Interviewer: Which surface does this minibinder cover on its target, the SprT-like domain-containing protein from Desulfuromonas?

The target: MTLYDFASRHDLWHHVEQAVVGLVSDTEAFLSRIQSVPIKASSATRSLGCYYSRGGEPHCIRLQFAQESDALHQTFLHEVAHLCDHLMAFQGKAYRGGHGKSWQEWARALQVSAQRCGHSPAVAKLHQQRLKVVAVCERCQEPIYRLRRLPARRQYRHARCGGRLRPV

The starting binder: MIRIVLRREGDRARLEIYEDDDLVLEIRRLSIDEAIERFRRIKEEQHGNVIYALVDADIILESDDIDDEDIEDLIQ

Structure prediction before any mutation:
Amino acid sequence: MTLYDFASRHDLWHHVEQAVVGLVSDTEAFLSRIQSVPIKASSATRSLGCYYSRGGEPHCIRLQFAQESDALHQTFLHEVAHLCDHLMAFQGKAYRGGHGKSWQEWARALQVSAQRCGHSPAVAKLHQQRLKVVAVCERCQEPIYRLRRLPARRQYRHARCGGRLRPV
Amino acid sequence: MIRIVLRREGDRARLEIYEDDDLVLEIRRLSIDEAIERFRRIKEEQHGNVIYALVDADIILESDDIDDEDIEDLIQ
């Protein structure tokens, strides 16, 4: 599924198009470049989406589709802002992300909401359902929940009480 | 004593720098990748008695010698 396909299906292409028209001189070339960027599913529950680049070029956008529709749309537009920022201000360079001034201009043009971006109760609930006990605190006996085991090569501690964590 | 903390908060992260237990710098709501990059750069610039901490929810790793594998294991 391409960026164009996703944006068209979700009635978001006009947001992308309007932002590009507002900020880019050669809109046809710019839109042609971004419309084919792959949209891929993410199974992550610790992040909602991510823009990936490779060798200074766009590679893909990953999205967690378990998000509520409104949250999914905001996450998409947030990652499109990174794509556009990369191509406009950092063309041909490794893109480091971040939310500096140039990114903020794109986010504003795309109507990305700071309040709605980064929030998904559905993904948070999915995260909770996937947690498992990976350690027990030796001091307070509390179970520690995580998606992945703790490596044995390091001694981790319970942040709240300072006790050693015993892997299960 | 300087203490430098990389703290994951969901899909965002925070950097905290303490001097003698006083918070002297805090950068909130960084992307995970940006926070890791800044943490690495700050670590490269340090001399003397520095303690690093990686935090994810209720789990902390403190050491004077944090490597990239530690960051991958707990923060990424």

Designer: It covers an exposed strand edge and a hydrophobic patch bordered by arginines. Binder D58 and I60 pair with the target's backbone, while binder I59 rests on target I144, L150, Y156 and L165. All structures and binding outcomes here are computed, not measured.

Interviewer: What do the binder substitutions I2→V/Q76→E do?

Designer: Predicted binding is essentially unchanged. Position 2 has no steady target contact either way, and position 76 reaches target R148 through its backbone, which glutamate can also do. The parent sequence, our best so far, changes only when a candidate ranks higher.

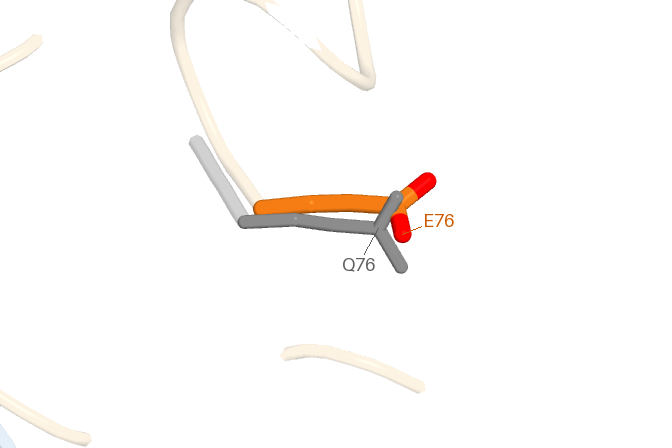
Q76→E, with the old side chain gray and the new orange; target residues, blue in other close-ups, are too distant to draw. These views use one predicted model apiece and draw its polar contacts as dashes; the text follows the consensus of the predictions, so the two can differ.

Interviewer: And I66→V?

Designer: It is predicted to be harmless. This loop residue only grazes target R154 before and after, so the lost methyl group probably contributes little.

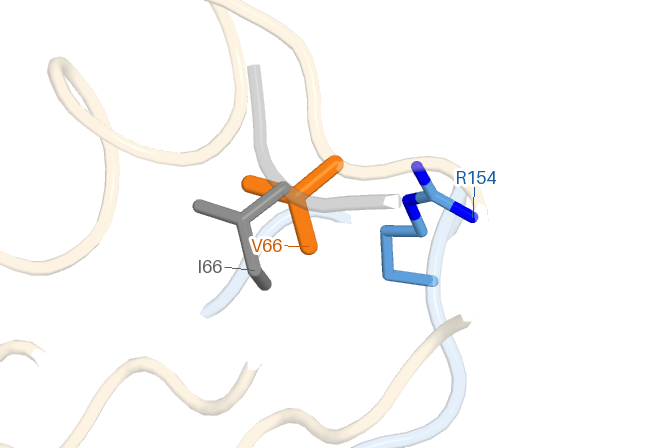
I66→V beside target R154.

Interviewer: What about D65→W, next door?

Designer: The candidate ranks about level. Its backbone still hydrogen-bonds to target R154, and the indole now lies against that arginine. Binder S63 and D73 gain hydrogen bonds too, but extra contacts bring no clear benefit.

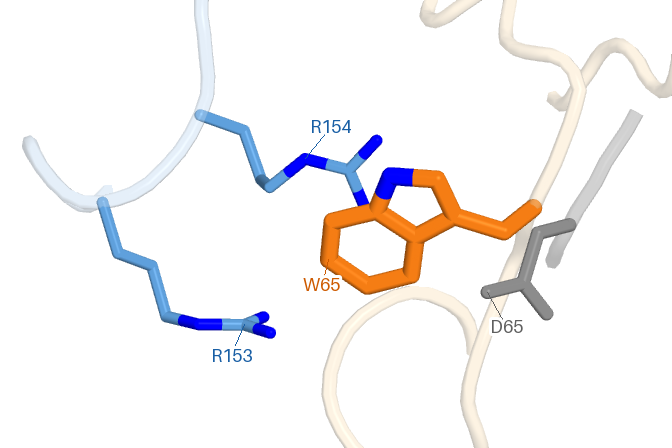
D65→W with target R153 and R154.

Interviewer: How does E37→Y/D58→T fare?

Designer: Predicted binding is about unchanged. Neither residue at helix position 37 steadily touches the target. T58 keeps the backbone pairing with target A159 and trades a salt bridge to target R160 for a hydrogen bond to R146. Gains and losses may cancel.

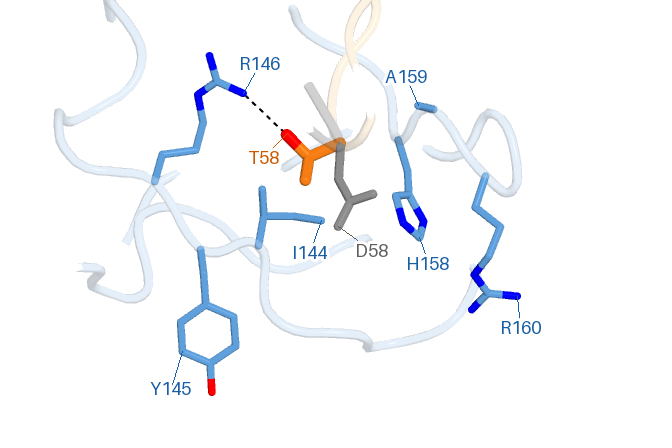
D58→T near target R146, A159 and R160.

Interviewer: And R8→W/L61→S, both in strands?

Designer: This candidate is predicted to bind worse. Tryptophan removes a positive charge near target R46 but loses most of the packing there. Serine still meets target Y156 but no longer packs against R154. Either loss could be responsible.

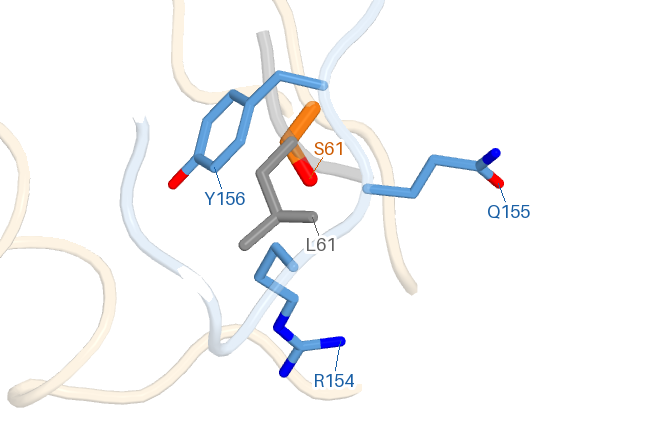
L61→S with target R154, Q155 and Y156.

Interviewer: What happens with D56→E/I59→K?

Designer: Predicted binding is greatly reduced, and the binder cannot be placed reliably. In the parent sequence, D56 forms salt bridges with target R46 and R146, and I59 occupies the hydrophobic patch. Burying lysine near arginines is a plausible cause, though the longer glutamate may also fit poorly.

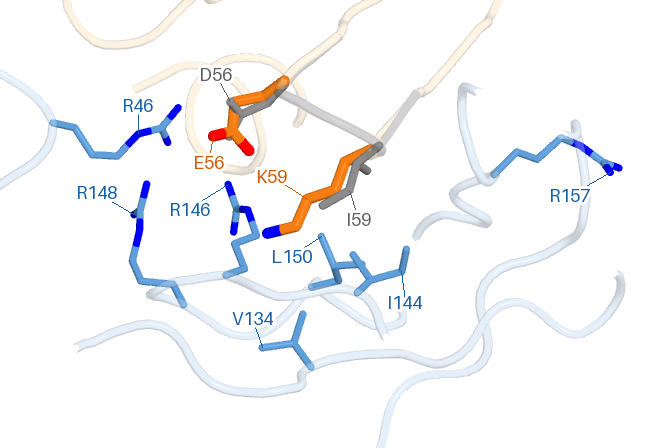
D56→E/I59→K laid onto the earlier pose, with target R46, I144, R146 and L150.

Interviewer: What about R12→A/L74→N?

Designer: It ranks lower. Alanine removes a strand residue's faint contact with target H78 and H99. In the second helix, asparagine stays against target Y156 and hydrogen-bonds to it, but binder I59 loses target I144 and L150. A polar group may unsettle that hydrophobic cluster, although the substitutions aren't separated.

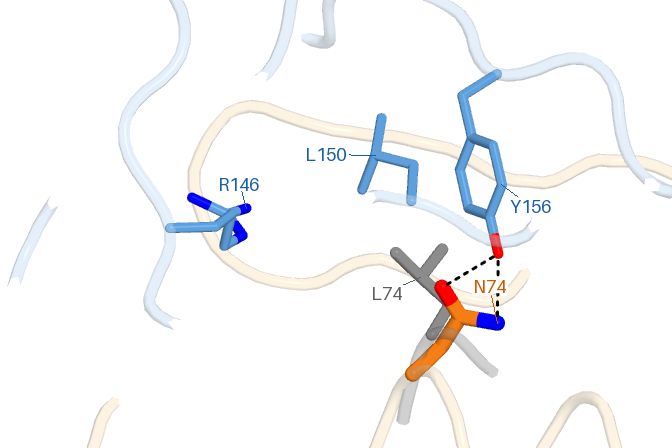
L74→N among target R146, L150 and Y156.

Interviewer: And R8→T/D67→L?

Designer: The pair is predicted to be harmful. Threonine only brushes target R46, leucine gives up the loop's salt bridge with target R153, and the binder shifts. New hydrogen bonds elsewhere apparently don't compensate.

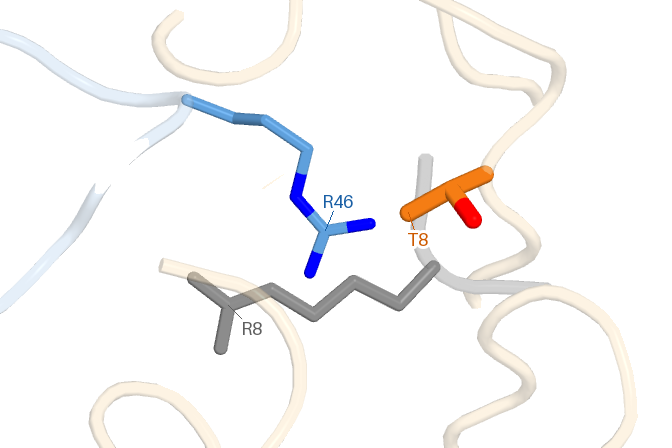
R8→T beside target R46.

Interviewer: How about L61→V/D65→P?

Designer: It ranks far lower, with no trustworthy bound arrangement. Valine may be too short to replace leucine against target R154 and Y156. Proline restricts the backbone and lacks an amide hydrogen, so it could disrupt position 65's backbone bond to target R154, which tryptophan preserves.

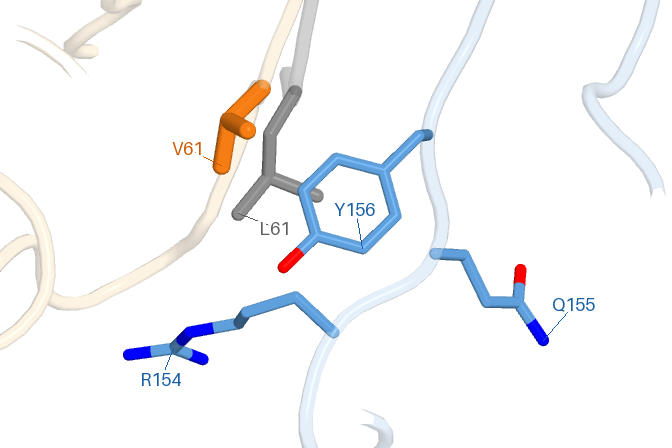
L61→V near target R154, Q155 and Y156.

Interviewer: What does D11→Q do?

Designer: Predicted binding is improved, and this becomes the parent sequence. The loop's aspartate lies against target S47, whereas glutamine hydrogen-bonds to target H119 and the backbone of S120. Binder R12 now bonds to the backbones of target A114 and C117, and binder E37 to target H99. The longer, neutral amide seems to help engage another stretch of surface.

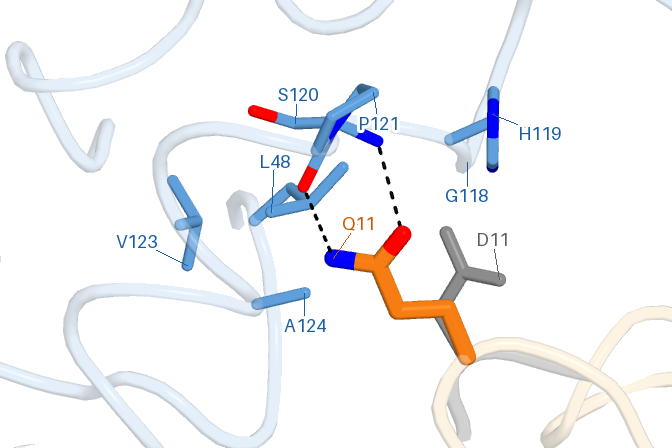
D11→Q with target H119 and S120, the old binder laid onto the new pose.

Interviewer: From there, R8→P/E37→D?

Designer: Predicted binding is reduced. Proline still touches target R46 but loses arginine's hydrogen bond to its backbone, and may distort the strand. The shorter aspartate loses the bond to target H99, and binder R12's new bonds disappear too. Position 37 may matter more now that it meets the target.

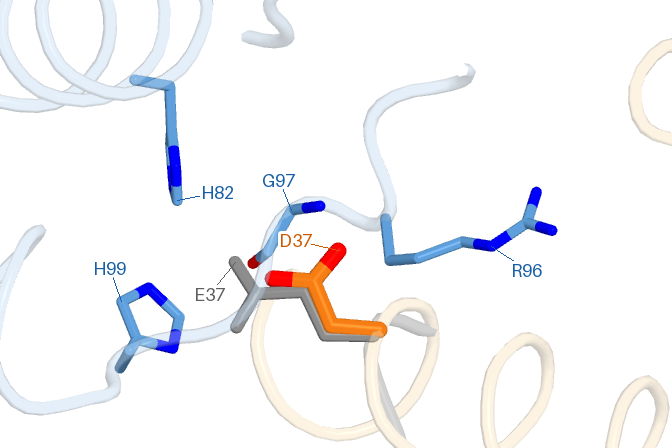
E37→D with target R96 and H99, the old binder laid onto the new pose.

Interviewer: And I66→A?

Designer: It is predicted to be harmless, but isn't kept. The glancing contact with target R154 goes, while binder D67 gains a salt bridge there. As with valine, bulk at 66 seems dispensable.

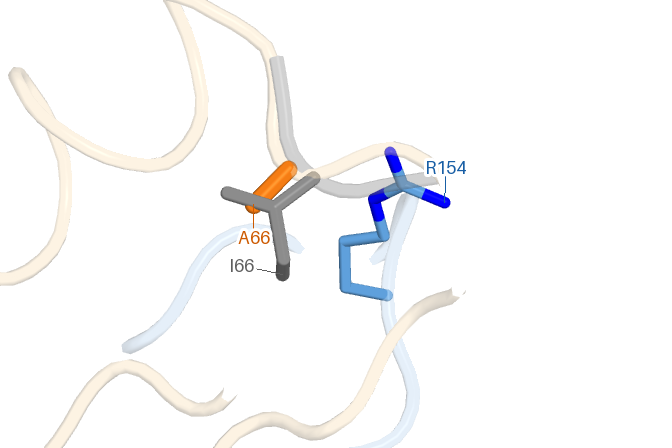
I66→A beside target R154.

Interviewer: What about S31→L/I59→V?

Designer: This candidate ranks higher, and both substitutions join the parent sequence. Loop position 31, previously without steady contact, now skims target H78, C117 and G118. V59 loses target I144 but retains L150, Y156 and L165, and binder E34 settles against target H99. These modest changes don't reveal which substitution helps.

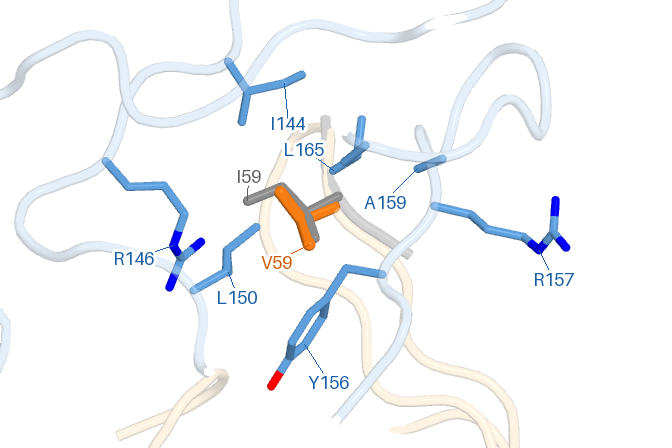
I59→V among target I144, L150, Y156 and L165.

Interviewer: How does L31→I/D65→R compare?

Designer: Predicted binding is about unchanged, so the parent sequence stays. Isoleucine sits more firmly against target C117. Position 65 keeps its bond to target R154 despite the reversed charge, suggesting that its backbone matters most.

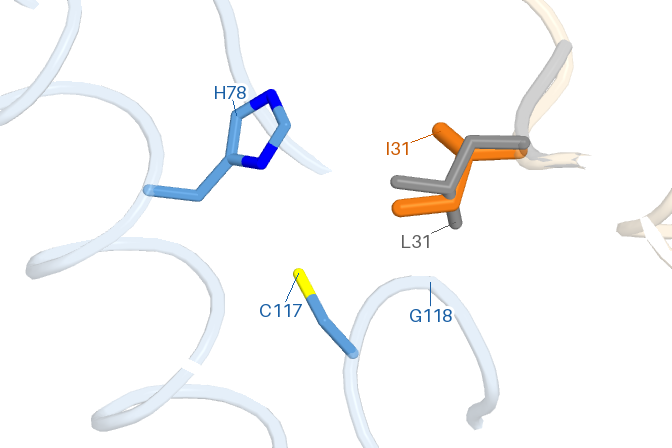
L31→I with target H78, C117 and G118.

Interviewer: And D33→E/E34→V, in the first helix?

Designer: The pair is predicted to be helpful and is carried forward. Position 33 still grazes target H99, and valine lies against that histidine as glutamate does. A nonpolar neighbour may suit the ring, and glutamate generally favors helices more than aspartate, but the contacts alone don't explain the gain.

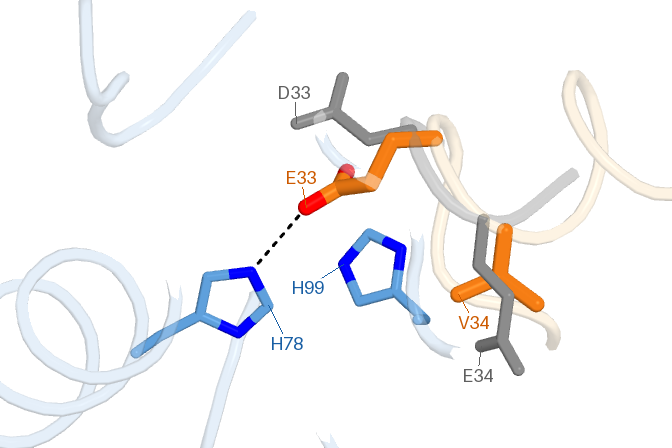
D33→E/E34→V with target H78 and H99.

Interviewer: Which design ranks highest overall?

Designer: That one, carrying D11→Q/S31→L/D33→E/E34→V/I59→V. It is predicted to bind far better than the start, with a confidently modelled interface.

Its sequence: MIRIVLRREGQRARLEIYEDDDLVLEIRRLLIEVAIERFRRIKEEQHGNVIYALVDADVILESDDIDDEDIEDLIQ

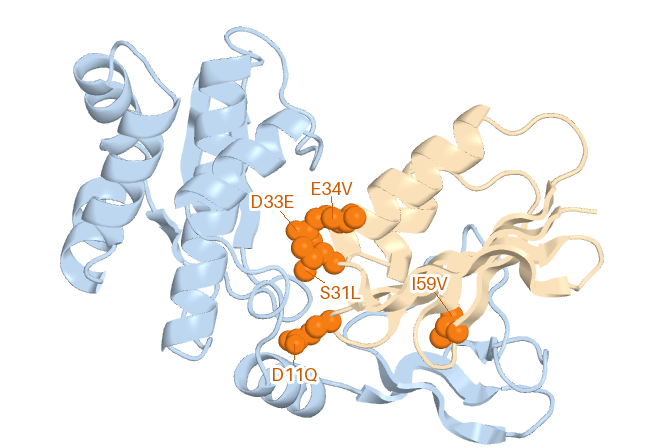
The final complex, with the target pale blue, the binder pale orange and side chains differing from the start as orange spheres.

Interviewer: So what does this target want from a binder?

Designer: The predictions favor backbone pairing from binder positions 58 and 60 to target A159 and R157, supported by hydrophobic side chains around target Y156: valine or isoleucine at binder 59, and leucine at 61 and 74. Acids complement the surrounding arginines, with binder D56 facing target R46 and R146, and binder D67, E69, D70 and D73 facing target R153.

They also favor long hydrogen-bonding side chains at binder Q11, R12 and E37, reaching target H99 and the region from A114 to S120. Glutamine at 11 is the only gain traced to a single substitution; binder L31, E33 and V34 are favored only as parts of pairs. Position 66 tolerates smaller residues, and 65 accepts tryptophan or arginine.

The predictions argue against charge at binder 59, small residues at 61, a polar residue at 74, proline at 65, shortening E37, and replacing R8 or D67. Each of those warnings comes from paired substitutions, so the individual blame remains an inference.